# Side chains at the interface of a minibinder and a DUF2478 protein

The target was a DUF2478 domain-containing protein from Castellaniella.

Target sequence: MITLPIAAIVHDHEDGADALMRAFAERQSRAGLDVRGLVTEPGGEEAGRSRRRLRDVRTGESFEIFQDLGAGSRACCLDVFRLAAASAALRVAGNDRPDLVVVSRYGRQEAGGGGFAAEFLALMAESIPVLTIVAGEFLEDWRHFTGGLGVELPVDADLLNEWGARVCAMPARNRWMMA

Starting minibinder sequence: MRKYTAEELNEMLDEVKSEAEKQGNKDLVMSTEFGKRLLKYMVENGLPDEFPSVAFLIFKLRKDL

All structures and all effects of edits described here were predicted by computation, not measured.

## The contact faces of helices 2 and 3

The first variant, p.Met30Tyr, replaced a methionine in binder helix 2 that lay against target His144 and Gly147. Computed binding went down. The variant could not be placed reliably on the target, perhaps because a rigid ring fitted this spot less well than a flexible chain.

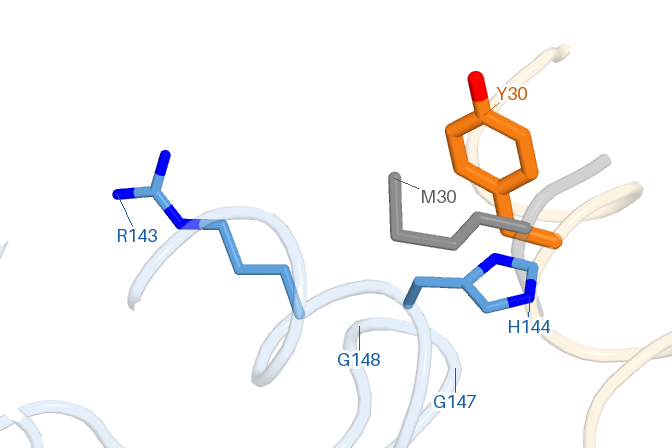
The p.Met30Tyr edit, with the old side chain in gray, the new one in orange, and target Arg143, His144 and Gly147 in blue. Here and below, any dashes link polar atoms that lie close in one sampled model; the text follows the consensus of the predictions, so the two can differ.

In binder helix 3, p.Leu57Phe enlarged a residue that touched target Trp176. The edit was predicted to be harmless but no improvement, so leucine stayed. The ring reached target Ile2 and Leu149 as well as Trp176, showing that added contacts need not raise predicted affinity.

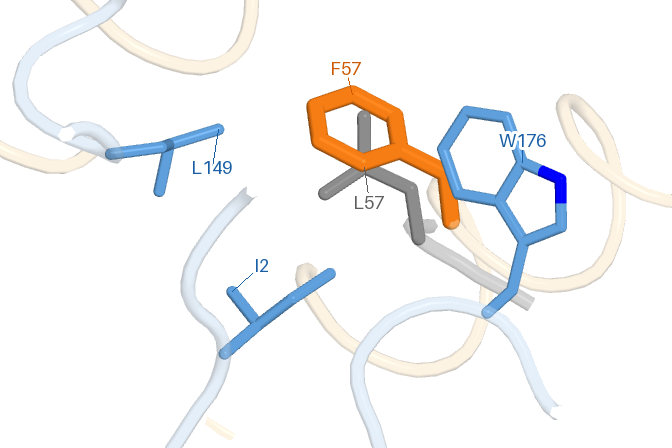
The p.Leu57Phe edit beside target Ile2, Leu149 and Trp176.

The edit p.Phe34Tyr added a hydroxyl to a binder ring nestled among target Leu4, Met124, Thr146, Gly147 and Leu149. It was disfavored by the calculation. No dependable bound arrangement emerged. Burying a hydroxyl without a hydrogen-bond partner is costly, which may explain the result in this largely nonpolar pocket.

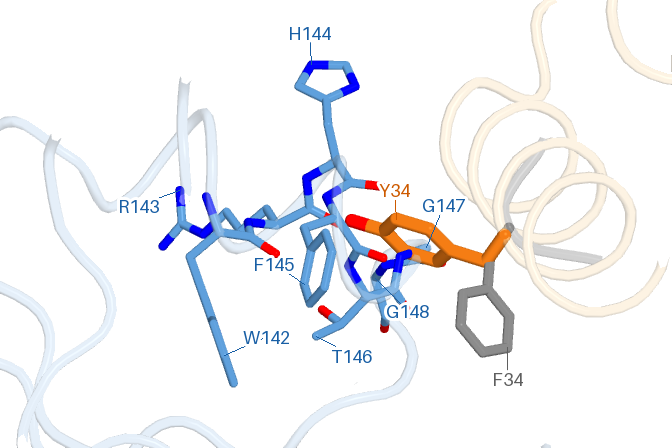
The p.Phe34Tyr edit, overlaid on the earlier pose near target Thr146 and Gly147.

Binder Ser31, which hydrogen-bonded to the backbone of target Gly147 and touched Leu149, was replaced in p.Ser31Leu. This was expected to reduce affinity. The binder's position became uncertain; so near the target's backbone, there was probably too little room for leucine.

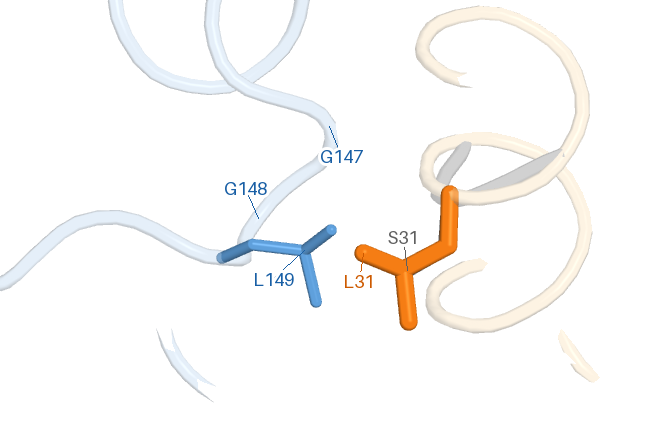
The p.Ser31Leu edit, overlaid on the earlier pose near target Gly147, Gly148 and Leu149.

With p.Tyr41Phe, the binder lost the hydroxyl from a ring resting on target Leu121 and Ala122. Computed binding went up, and this became the best design so far. Phe41 kept both contacts and added target Ala118. This nonpolar patch of helix likely suited a purely hydrocarbon ring.

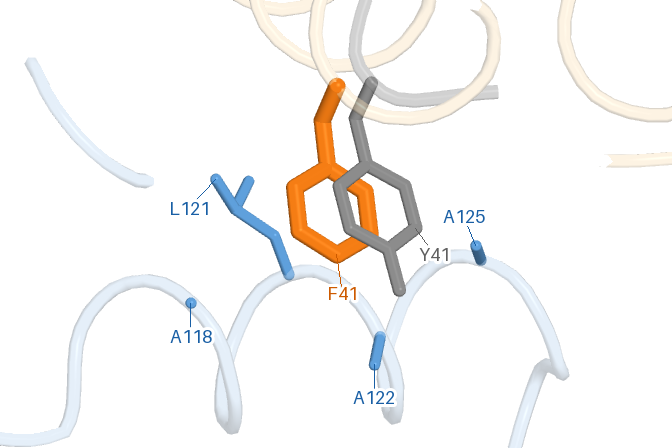
The p.Tyr41Phe edit against target Ala118, Leu121 and Ala122.

On the design carrying Phe41, p.Ser53Leu altered a helix 3 serine that touched target Trp176. The edit was predicted to be harmful. Leucine met the same tryptophan and gained no other partner, so the contacts alone did not explain the loss.

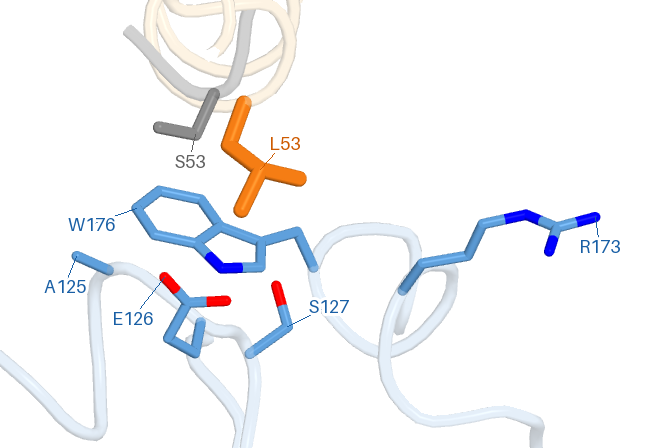
The p.Ser53Leu edit near target Ala125, Glu126 and Trp176.

## Helix 2 from target Leu121 to Gly147

The variant p.Phe41Met exchanged the binder ring lying on target Ala118, Leu121 and Ala122 for a flexible chain. Computed binding fell sharply, and no reliable complex was modelled. Since both tyrosine and phenylalanine had supported an interface, the patch seemed to need a broad aromatic face as well as hydrophobicity.

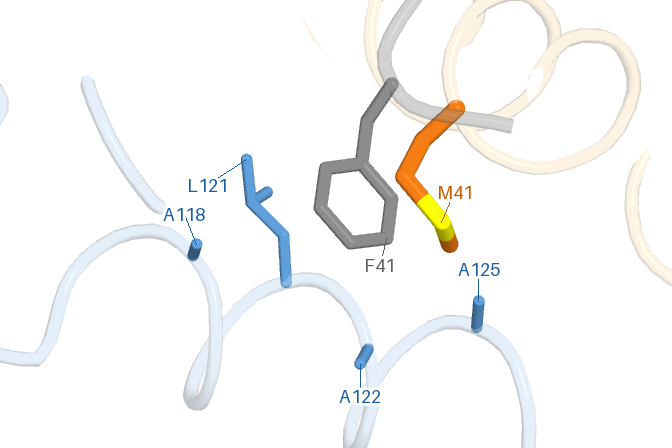
The p.Phe41Met edit beside target Ala118, Leu121 and Ala122.

The edit p.Arg37Glu reversed the charge of a binder residue that leaned on target Leu121 and Phe145 and hydrogen-bonded to the backbone of His144 and Phe145. It was predicted to destabilize the complex greatly, and the new contacts could not be assigned. Arginine can donate hydrogen bonds to carbonyls exposed at the end of a helix; the shorter, negative glutamate cannot, and was probably repelled.

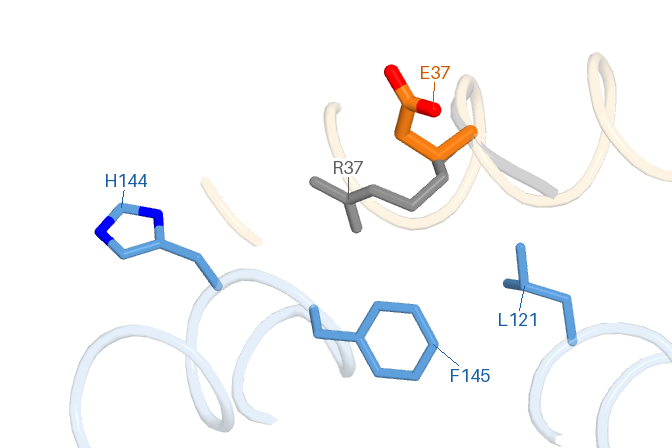
The p.Arg37Glu edit, superimposed on the earlier pose with target Leu121, His144 and Phe145.

In the best design so far, binder Met30 lay along target Arg143, His144 and Gly147, and p.Met30Ala cut it back to a methyl group. The calculation strongly disfavored this variant and gave it no trustworthy placement. Taken with the tyrosine result, this suggested that the site needed both reach and flexibility.

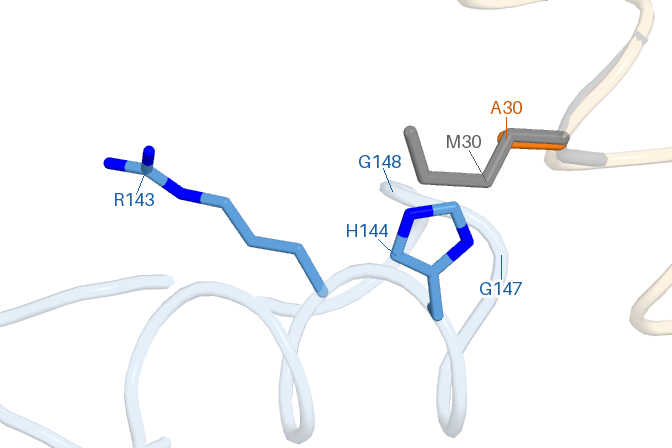
The p.Met30Ala edit, superimposed on the earlier pose with target Arg143, His144 and Gly147.

Next, p.Phe34Thr removed the binder ring from among target Leu4, Met124, Thr146, Gly147 and Leu149. The expected loss of affinity was large, and the binding mode was left unresolved. A small, polar threonine presumably left the pocket underfilled, a greater penalty than tyrosine's extra hydroxyl.

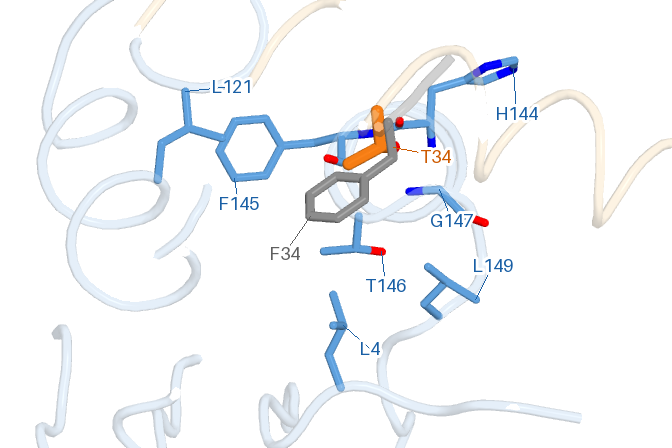
The p.Phe34Thr edit, overlaid on the earlier pose near target Leu4, Thr146 and Leu149.

## The serines facing target Trp176 and Leu149

The variant p.Ser53Trp put a large aromatic group where the binder's serine touched target Trp176. Computed binding went down. The two tryptophans made contact, and binder Phe56 newly reached target Ile2. As with leucine, hydrophobic bulk seemed unwelcome here, although the contacts showed no clear cause.

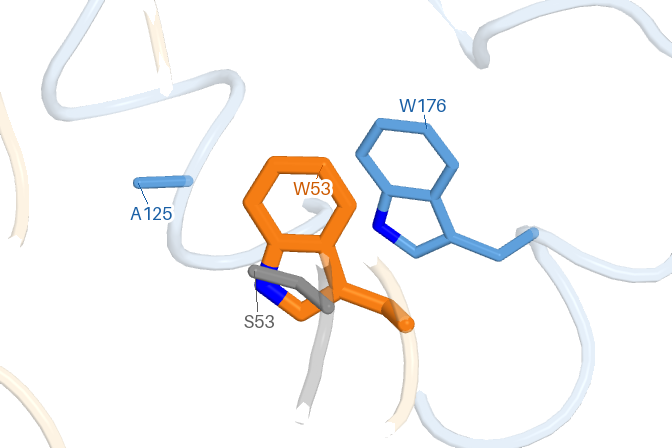
The p.Ser53Trp edit near target Ala125 and Trp176.

The edit p.Ser31Ala removed the hydroxyl from binder Ser31, which touched target Leu149 and hydrogen-bonded to the Gly147 backbone through both its side chain and its main chain. It was predicted to be helpful and joined Phe41 in the best design so far. Ala31 lost those bonds but still touched Leu149, while binder Leu28 gained contact with target Met1. Alanine probably suited a tight, nonpolar space that could not hold leucine. A hydrogen bond does not always repay the cost of taking a hydroxyl out of water.

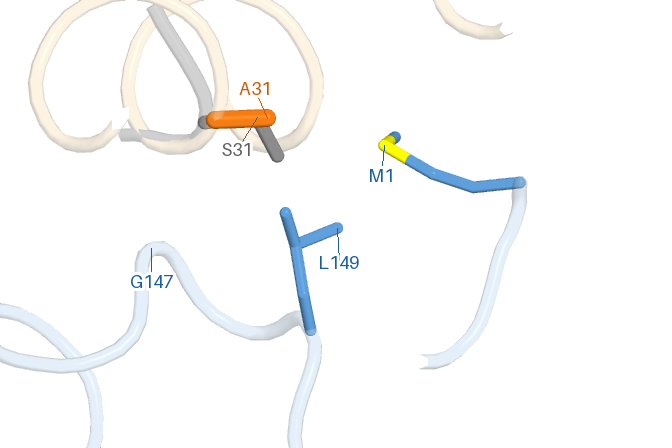
The p.Ser31Ala edit with target Met1, Gly147 and Leu149.

## Helix 3 and the surface around target Ala125

One variant combined p.Ser53Leu with p.Lys60Glu. Binder Ser53 by now hydrogen-bonded to the backbone of target Ala125 besides touching Trp176, and binder Lys60 lay against target Ile2. Computed binding was about unchanged, and the pair was not kept. Leu53 touched Ala125 and Trp176 without the hydrogen bond, and Glu60 stayed on Ile2. Such a result could reflect two neutral edits or two opposing ones.

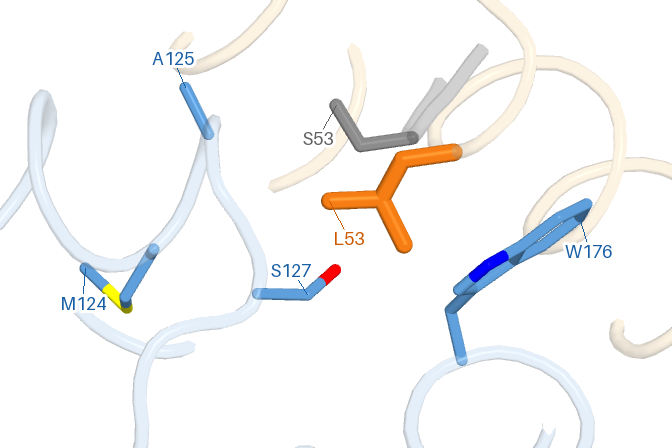
The p.Ser53Leu edit of the paired variant, near target Ala125, Ser127 and Trp176.

Then p.Ser53Leu was made alone on the same design, again replacing the serine that met target Ala125 and Trp176. It was expected to reduce affinity. Leucine touched both residues but gave up the backbone hydrogen bond, a possible contributor to the loss. Comparison with the paired variant implied that binder Glu60 had offset the cost of leucine, though its contact with target Ile2 did not reveal how.

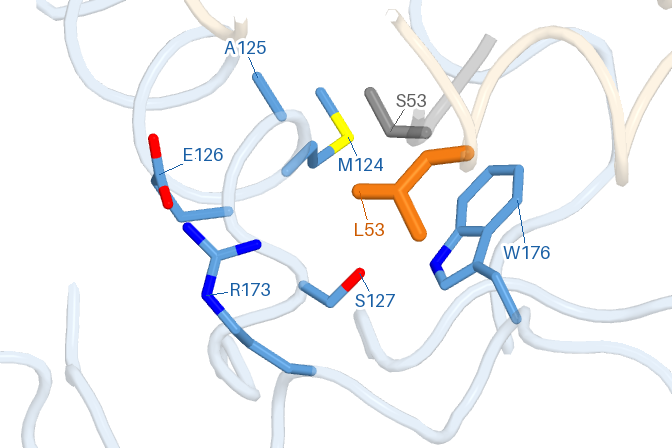
The p.Ser53Leu edit alone, near target Ala125, Glu126 and Trp176.

Another variant paired p.Ser53Lys with p.Lys60Glu, replacing the binder serine at target Ala125 and Trp176 and the binder lysine at target Ile2. The calculation favored it, and both edits entered the best design so far. Lys53 hydrogen-bonded to the Ala125 backbone and lay against target Ala125, Glu126 and Trp176, while Glu60 still touched Ile2. With Glu60 present, lysine outperformed leucine, plausibly because it offered a polar, positive tip near an acidic residue as well as a hydrocarbon stem. Lysine was not tried alone, so the gain over the previous design belonged to the pair.

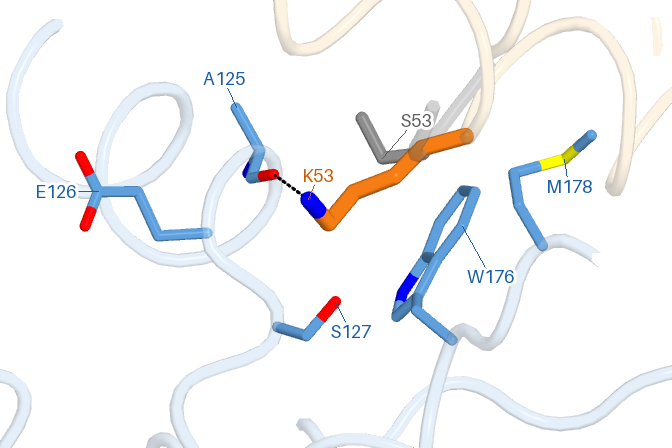
The p.Ser53Lys edit among target Ala125, Glu126, Ser127 and Trp176.

The edit p.Glu50Arg reversed the charge of a binder glutamate that sat close to target Glu126. It was predicted to stabilize the complex and was kept. Arg50 lay against Glu126 and formed a salt bridge with it, while binder Lys53 moved its hydrogen bond from target Ala125 to Ser127. Turning repulsion into attraction likely outweighed the new proximity to positive target Arg97.

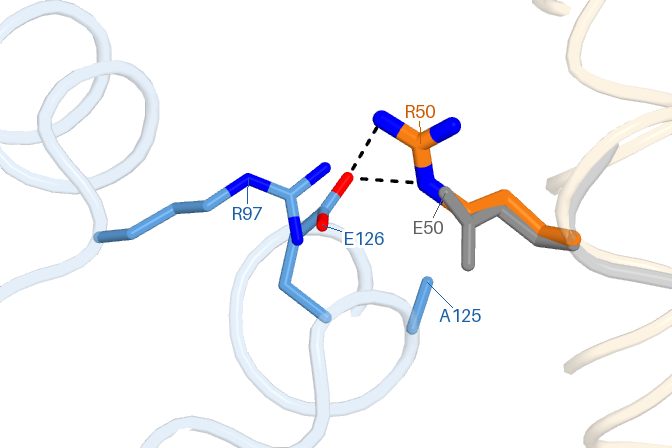
The p.Glu50Arg edit with target Arg97, Ala125 and Glu126.

## The interface as a whole

The best design overall carried p.Ser31Ala, p.Tyr41Phe, p.Glu50Arg, p.Ser53Lys and p.Lys60Glu. Its computed binding was far above that of the start, and its interface was modelled with confidence.

Final minibinder sequence: MRKYTAEELNEMLDEVKSEAEKQGNKDLVMATEFGKRLLKFMVENGLPDRFPKVAFLIFELRKDL

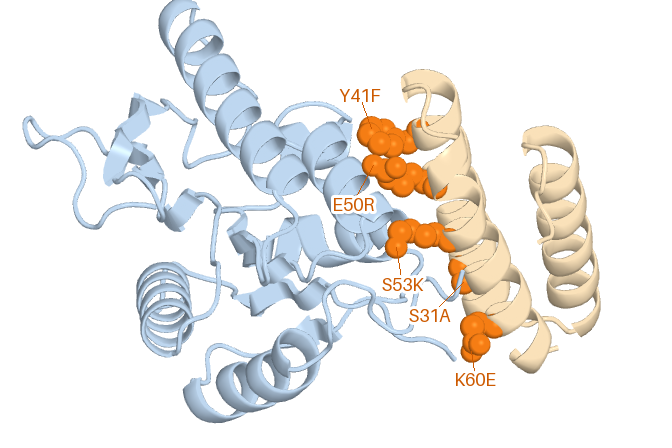
The final complex, with the target in pale blue, the binder in pale orange, and side chains that differ from the start as orange spheres.

On binder helix 2, the predictions favored a closely fitted core: flexible Met30 along target Arg143, His144 and Gly147, small Ala31 against target Leu149, and Phe34 in the pocket lined by target Leu4, Met124 and Leu149. They also favored Arg37 donating hydrogen bonds to the backbone of target His144 and Phe145, and Phe41 covering target Ala118, Leu121 and Ala122. The largest predicted losses came from shrinking binder position 30 or 34, making 37 acidic, or removing the ring at 41. Tyrosine at 30, 34 or 41 and leucine at 31 were also disfavored.

On binder helix 3, the predictions favored positive side chains at 50 and 53 near target Glu126, together with glutamate at 60. They argued against an acidic residue at 50 and against bulky hydrophobic residues at 53, and they gave no reward for a ring at 57.